The antibody covers a stretch of β-strands on an NAD(P)/FAD-dependent oxidoreductase from Microbacterium, along with the adjoining loops and part of a helix. Valines and glycines lie among acidic side chains on this surface. All structures and binding effects here are computed rather than measured, so they may be mistaken.

Target sequence: MSVTSVLVAGAGPRGFAASTAFARRGLEVALVERGRERPGDGELEPGGDVRLELTLVGAVDVDSHVEAELSNGRVENYDAIVIADGRAAEQVAAGASSHRVFVLGDADDIEALADRVIRGGAQSPR

Starting antibody Fv: VH: EVQLVESGGGLVQPGGSLRLSCAASGFTVSDYFMHWVRQAPGKGLEWVGWILTAADRTDYADSVKGRFTISADTSKNTAYLQMNSLRAEDTAVYYCARAPFNIDYWGQGTLVTVSS VL: DIQMTQSPSSLSASVGDRVTITCRASQDIGRPLAWYQQKPGKAPKLLIYSASRLQSGVPSRFSGSGSGTDFTLTISSLQPEDFATYYCQQRRDGARTFGQGTKVEIK

Predicted complex (target, then binder):
């Protein structure tokens, strides 16, 4: 199973960089950001969609995809979610173990994470 | 341990007002959708509304819009349901609940009776 | 608001029976559909979320299926403790509307 869409939660420098890395790999990227100001230089690579005043509140892995509950009360579907917002990471990842939900830490190699996310569905069963 | 405790229910006359409280422990109220759900005696569940304090957002069922207001006091870790212009059909047990979707925490409910 | 219609309103069944309850949404909601069990005097208990995912601690005789507008809760072999009222709830968007409920009575 291939990953073709990804939600990146949090548009700080690392979340923005992750969204760019995914867009360069040809994924459809949604980048959600709690603030009102567009991050970075104001442009996401082709395939990216920057959505302001919006945060990730919950996530459910349903095997074929992840359901993301957003702060506007809506649920949206993605192949994977990358959490780069520390508040969302504490809230969402605390109860979820999933090959489709990833937390971007301060020391993570973004390119390696992007590769791992795209390979997420290939992880061997135990 | 996550707990939700509703209070403030009672008997009130039509046209009156009442404020319900939902005291939360084990989590930060402002980070979660806090829902109110009611159940009239012998009837089904009816969603009333929610607040997400961190996003400064609320939403309400059509049946209560304009009459009910959901708020929260983060210093007390408590959500509130202010009910105005009460009607007999508002008689119900009122529950508060915390989402997201795979977490099912409900309070015990508090009874509101609207009767002359 | 999205309307959720359950069928039947009530049913009677024997221990061991297969029980099926349906829920129809007034518009396509995809998969964010939950099923709850409620026993008298108690708060509801989540059984199924995202149409087919079993909540932790819920017996495997409960299952859910469907997407879009038509959803089903199935109890494969009814047990005495399954006497309760069952509700569906759409969780797609802002309003979290419930079905009217289905009361399951044990013969």
């Amino acid at each position: 199973m291939s990953v073709t869409s990804v939600l990146v939660a949090g548009a700080g420098p690392r979340g923005f960089a992750a969204s760019t890395a995914f867009a360069r790999r040809g994924l459809e990227v949604a980048l959600v950001e709690r603030g009102r100001e567009r991050p970075g230089d104001g442009e996401l690579e082709p395939g990216g969609d920057v959505r302001l005043e919006l945060t990730l509140v919950g996530a459910v892995d349903v095997d074929s995809h992840v359901e993301a509950e957003l702060s506007n009360g809506r649920v949206e579907n993605y192949d994977a979610i990358v959490i780069a917002d520390g508040r969302a990471a504490e809230q969402v990842a605390a109860g979820a173990s999933s090959h489709r939900v990833f937390v971007l830490g301060d020391a993570d190699d973004i390119e390696a994470l992007a590769d791992r996310v795209i390979r997420g569905g290939a992880q061997s069963p135990r | 341990e996550v707990q939700l405790v509703e209070s403030g229910g009672g008997l009130v006359q039509p046209g009156g007002s009442l404020r319900l409280s939902c005291a939360a422990s084990g989590f930060t109220v402002s980070d979660y959708f806090m829902h109110w759900v009611r159940q009239a005696p012998g009837k089904g569940l009816e969603w009333v509304g929610w607040i997400l304090t961190a996003a400064d957002r609320t939403d309400y069922a059509d049946s209560v819009k304009g009459r009910f207001t959901i708020s929260a006091d983060t210093s007390k870790n408590t959500a509130y349901l202010q009910m105005n212009s009460l009607r007999a059909e508002d008689t119900a047990v009122y529950y508060c609940a915390r989402a997201p979707f795979n977490i099912d925490y409900w309070g015990q409910g508090t009874l509101v009776t609207v009767s002359s | 608001d999205i309307q959720m219609t359950q069928s039947p309103s009530s049913l009677s069944a024997s221990v061991g029976d297969r029980v099926t309850i349906t829920c129809r949404a007034s518009q396509d909601i995809g998969r964010p559909l939950a099923w709850y069990q409620q026993k008298p005097g108690k708060a509801p208990k989540l059984l199924i979320y995202s149409a087919s995912r079993l909540q932790s601690g819920v017996p495997s005789r409960f299952s859910g299926s469907g997407s879009g507008t038509d959803f089903t809760l199935t109890i494969s072999s009814l047990q005495p403790e399954d006497f309760a009222t069952y509700y569906c709830q759409q969780r797609r968007d802002g309003a979290r509307t419930f079905g009217q409920g289905t009361k399951v009575e044990i013969k």

Residues are numbered sequentially along each chain, not by an antibody scheme.

## Light-chain R91T

Light-chain R91, in CDR-L3, only grazes target V75. Replacing it with threonine is predicted to boost binding. T91 grazes the same valine, so the contacts do not explain the gain. This mutant becomes the parent sequence.

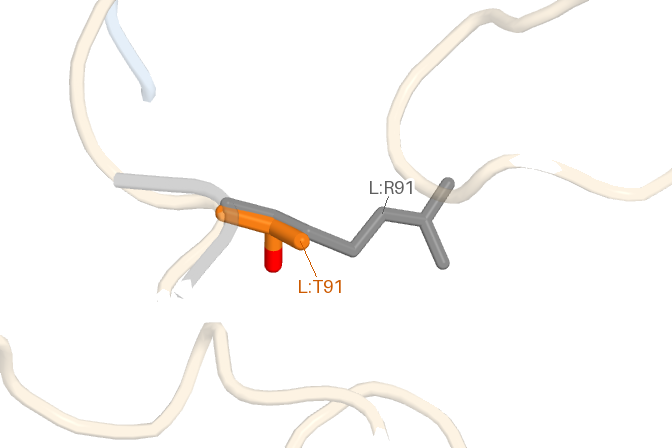
Light-chain R91T, with the old side chain gray and the new one orange; target residues, blue in these close-ups, are too distant to appear here. Each close-up shows one of several predicted models, with close polar atoms joined by dashes; the description keeps to bonds found in a majority of the models.

## Light-chain P32A

In CDR-L1, light-chain P32 rests against target E67 and V75. With alanine there, predicted affinity decreases. A32 only brushes target E67, and although heavy-chain F101 gains contacts with target G58, A59 and A68, these apparently cannot replace the packing of the proline ring. The proline stays.

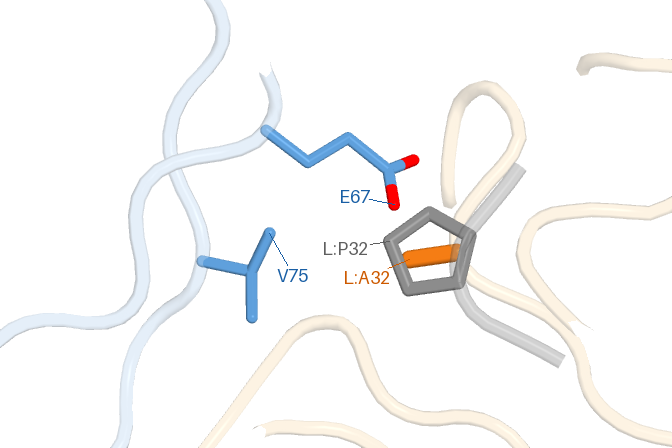
Light-chain P32A beside target E67 and V75.

## Light-chain P32T and R92S

This mutant puts threonine in place of the same proline and serine in place of light-chain R92. That CDR-L3 arginine shares a backbone hydrogen bond with target V75 and sits near the like charge of target R74. The pair is expected to reduce affinity sharply and is dropped. No reliable bound arrangement emerges. Serine should relieve any charge repulsion, so losing the proline is a plausible cause, but the effects cannot be separated.

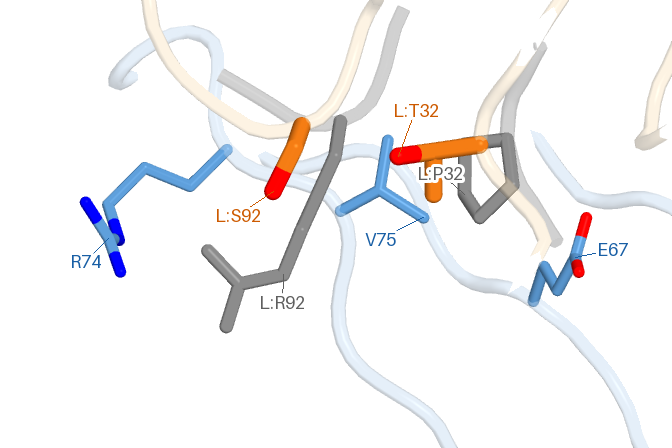
Light-chain P32T and R92S overlaid on the parent pose, with target E67, R74 and V75.

## Heavy-chain W50R

Heavy-chain W50, in CDR-H2, lies against target N72 and G73. The arginine mutant badly underperforms the parent sequence in silico, and its position on the target becomes uncertain. Glycine leaves the backbone exposed, and a flat indole probably covers it better than a flexible, charged side chain can.

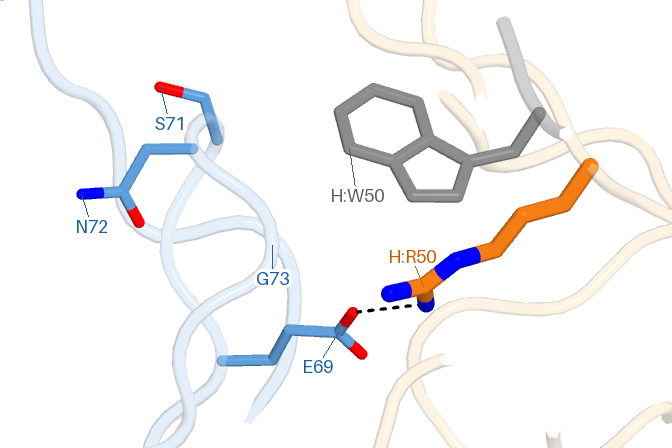
Heavy-chain W50R with target E69, S71, N72 and G73.

## Light-chain P32N

Asparagine now replaces the light-chain proline that meets target E67 and V75. Predicted affinity decreases steeply, and the complex can no longer be modelled with confidence. Taken with the alanine mutant, this suggests that proline supplies both nonpolar packing and a backbone restraint that shapes CDR-L1.

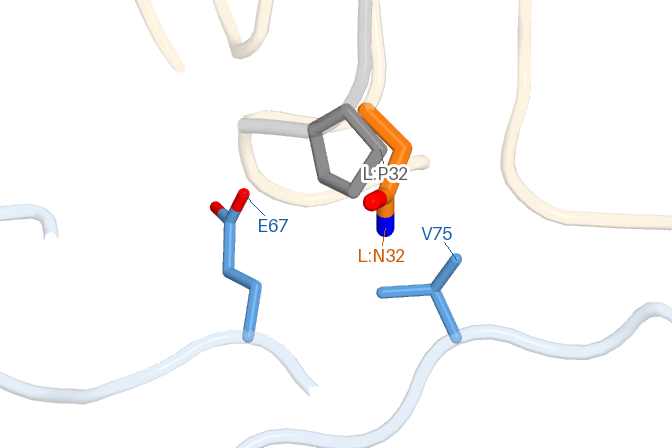
Light-chain P32N superimposed on the parent pose, next to target E67 and V75.

## Heavy-chain L52E and light-chain R31K

Heavy-chain L52, in CDR-H2, contacts target S71, while light-chain R31, in CDR-L1, leans on target V62 and forms a salt bridge with E67. Changing them to glutamate and lysine, respectively, is predicted to diminish binding greatly. There is no dependable structure to inspect. Glutamate may be unwelcome on an already acidic surface, or lysine may lack the reach of arginine despite keeping its charge.

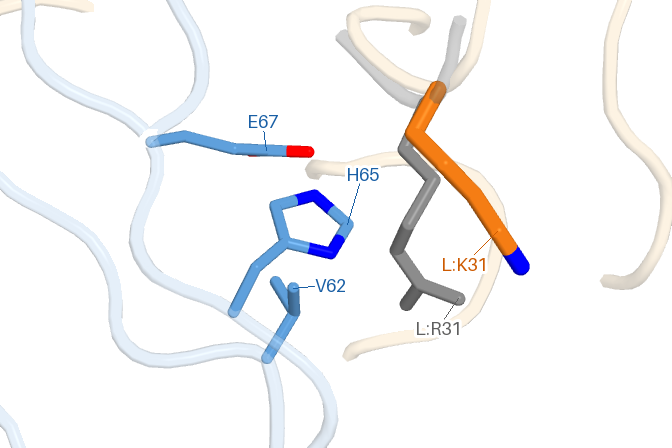
Light-chain R31K placed on the parent pose, with target V62, H65 and E67.

## Heavy-chain P100S

In CDR-H3, heavy-chain P100 skims target V57, G58 and E69. Serine leaves predicted affinity essentially unchanged. It keeps a faint contact with target E69, while heavy-chain F101 picks up target A59. This proline seems to contribute little, but the mutation offers no advantage and is not kept.

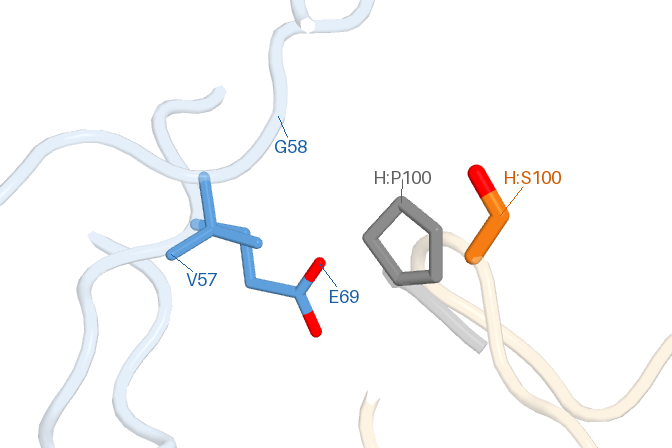
Heavy-chain P100S near target V57, G58 and E69.

## Heavy-chain W50L and light-chain R96L

Leucine replaces both heavy-chain W50, which covers target N72 and G73, and light-chain R96 in CDR-L3. The arginine forms a salt bridge with target E69 and a hydrogen bond to the G73 backbone. This mutant underperforms by a wide margin in silico, with no trustworthy binding mode. Leucine offers neither a broad aromatic face nor a charge, so either loss could be responsible.

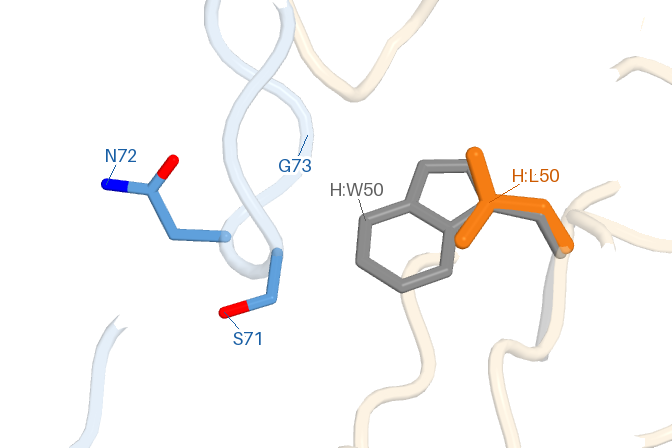
Heavy-chain W50L overlaid on the parent pose, beside target S71, N72 and G73.

## Heavy-chain R57L and light-chain R96H

Heavy-chain R57, in CDR-H2, hydrogen-bonds to the backbone of target E53 and lies along N72. Here it becomes leucine, while light-chain R96, the partner of target E69 and G73, becomes histidine. Together the mutations are expected to reduce affinity severely, and the parent sequence stands. The new contacts cannot be assigned reliably. Leucine has no side-chain hydrogen-bond donor, and histidine is shorter than arginine and mostly neutral, so polar contacts may fail at both sites.

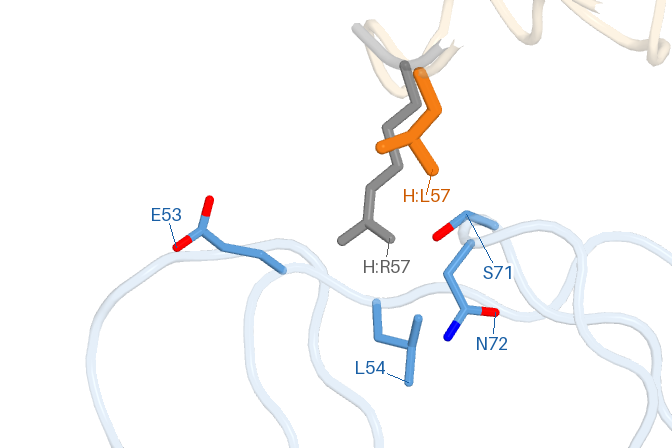
Heavy-chain R57L set on the parent pose, with target E53, L54, S71 and N72.

## Heavy-chain A54F and light-chain G94A

Heavy-chain A54, in CDR-H2, has no persistent target contact, and light-chain G94, in CDR-L3, shares a backbone hydrogen bond with target G73. With phenylalanine and alanine in their respective places, predicted affinity increases.

Heavy-chain F54 settles against target T55, V57 and R87 and makes a backbone hydrogen bond to R34. Light-chain A94 trades the hydrogen bond for packing against target G73. Elsewhere, heavy-chain F101 adds contacts with target G58 and A59, and light-chain R92 gains a hydrogen bond to the backbone of target V75. The added nonpolar contact probably helps, though neither mutation can be credited alone. Both enter the parent sequence.

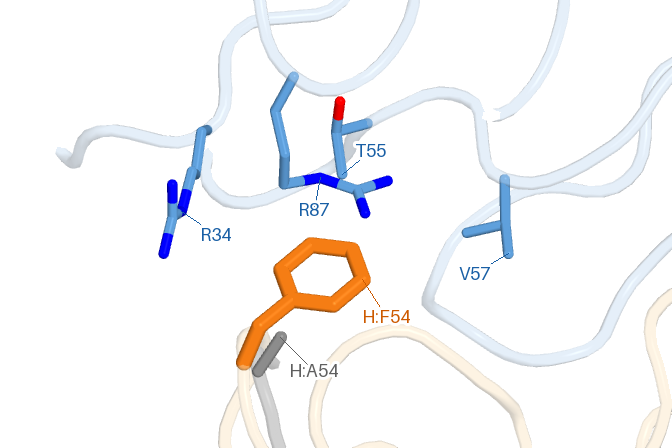
Heavy-chain A54F among target R34, T55, V57 and R87.

## Heavy-chain T28D

Heavy-chain T28, in CDR-H1, makes no lasting contact with the target. The aspartate mutant performs on a par with the parent sequence in silico. D28 also stays clear of the target, presumably too far away for its charge to matter, and threonine is retained.

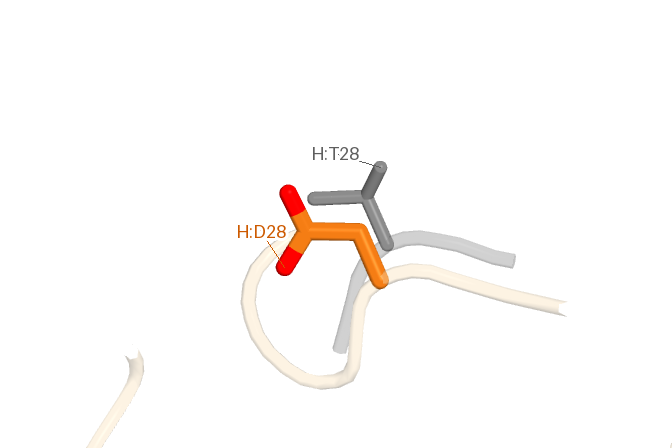
Heavy-chain T28D, with no target residue near enough to be shown.

## Heavy-chain Y32R and light-chain R92G

Heavy-chain Y32, in CDR-H1, lightly touches target Q91, while light-chain R92 holds target V75 through packing and hydrogen bonds. Mutating them to arginine and glycine, respectively, is predicted to diminish binding, and neither change is kept. Heavy-chain R32 finds no stable partner, light-chain G92 retains only the backbone-to-backbone bond, and heavy-chain D31 loses its hydrogen bond to target Q91. The cost could arise at either site.

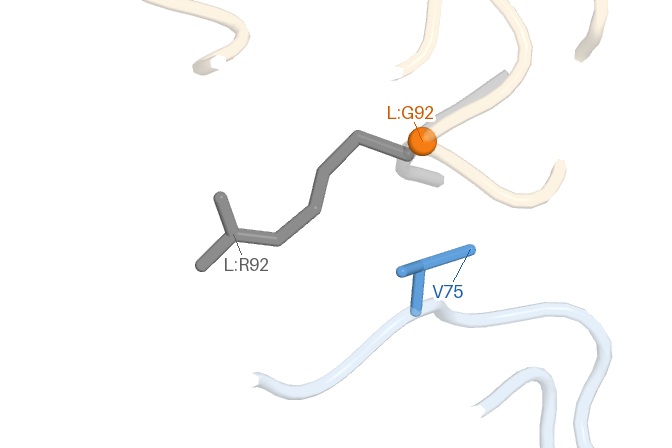
Light-chain R92G next to target V75.

## Heavy-chain D31S and P100N

Heavy-chain D31, in CDR-H1, forms a salt bridge with target R87 and a backbone hydrogen bond to Q91. It becomes serine, and heavy-chain P100, loosely touching target V57, G58 and E69, becomes asparagine. Predicted affinity hardly moves, so the parent sequence is retained. The serine hydrogen-bonds to target R87, perhaps partly replacing the salt bridge, and the asparagine makes the same glancing contacts as proline.

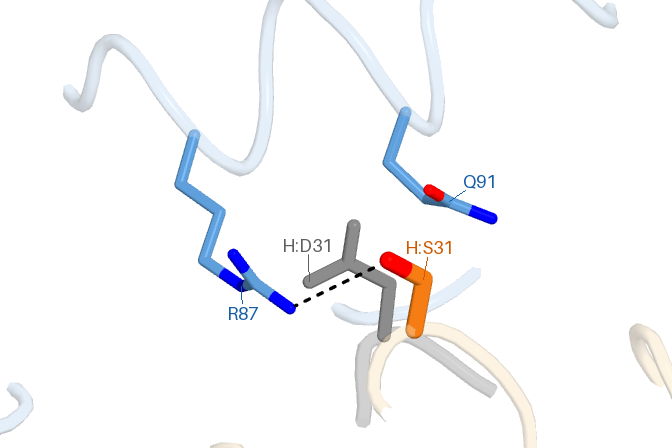
Heavy-chain D31S with target R87 and Q91.

## Light-chain G30Y

Light-chain G30, in CDR-L1, has no regular partner on the target. Tyrosine here is expected to leave affinity much as it is. It just reaches target N77, while light-chain R92 loses a hydrogen bond to the backbone of target V75. The ring probably buries too little surface to help, and the mutation is not adopted.

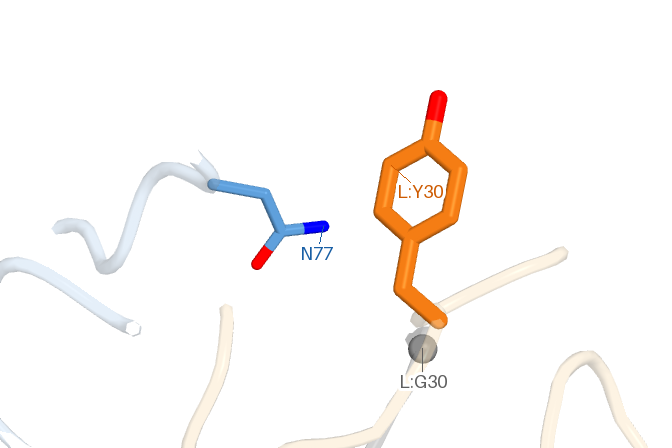
Light-chain G30Y near target N77.

## The resulting design

The best design carries light-chain R91T and G94A with heavy-chain A54F. It far outperforms the starting antibody in silico, and its interface is modelled with confidence.

Final sequence: VH: EVQLVESGGGLVQPGGSLRLSCAASGFTVSDYFMHWVRQAPGKGLEWVGWILTFADRTDYADSVKGRFTISADTSKNTAYLQMNSLRAEDTAVYYCARAPFNIDYWGQGTLVTVSS VL: DIQMTQSPSSLSASVGDRVTITCRASQDIGRPLAWYQQKPGKAPKLLIYSASRLQSGVPSRFSGSGSGTDFTLTISSLQPEDFATYYCQQTRDAARTFGQGTKVEIK

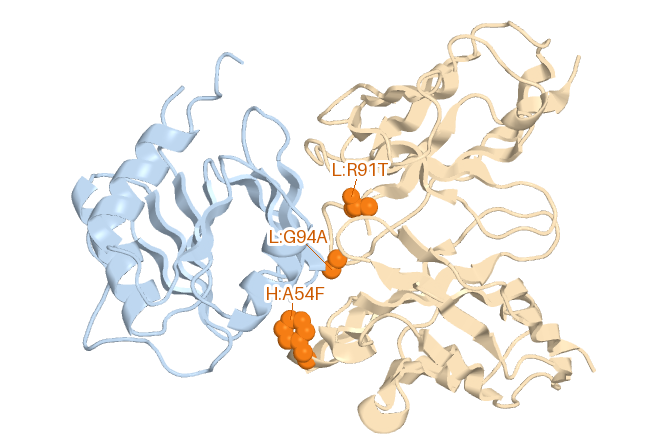
The whole final complex, with the target pale blue, the antibody pale orange and the mutated side chains as orange spheres.

The predictions favor aromatic side chains over the target's valines and glycines. Heavy-chain W50 covers target N72 and G73, and heavy-chain F54 reaches target T55 and V57, although its benefit is seen only together with light-chain A94. Heavy-chain F33 and F101 spread across the strands but are never mutated. Light-chain position 32 prefers proline, and position 91 prefers threonine to arginine.

Around this packing, the favored designs keep arginines that meet carboxylates or backbone: light-chain R96 at target E69, light-chain R31 at target E67, light-chain R92 at target V75 and heavy-chain R57 at target E53. The evidence for these comes only from double mutants. Changes at heavy-chain 28, 31 and 100 and light-chain 30 make little predicted difference. The changes to avoid, by these predictions, are replacing light-chain P32 or heavy-chain W50 and, more tentatively, removing those arginines or placing an acid at heavy-chain 52.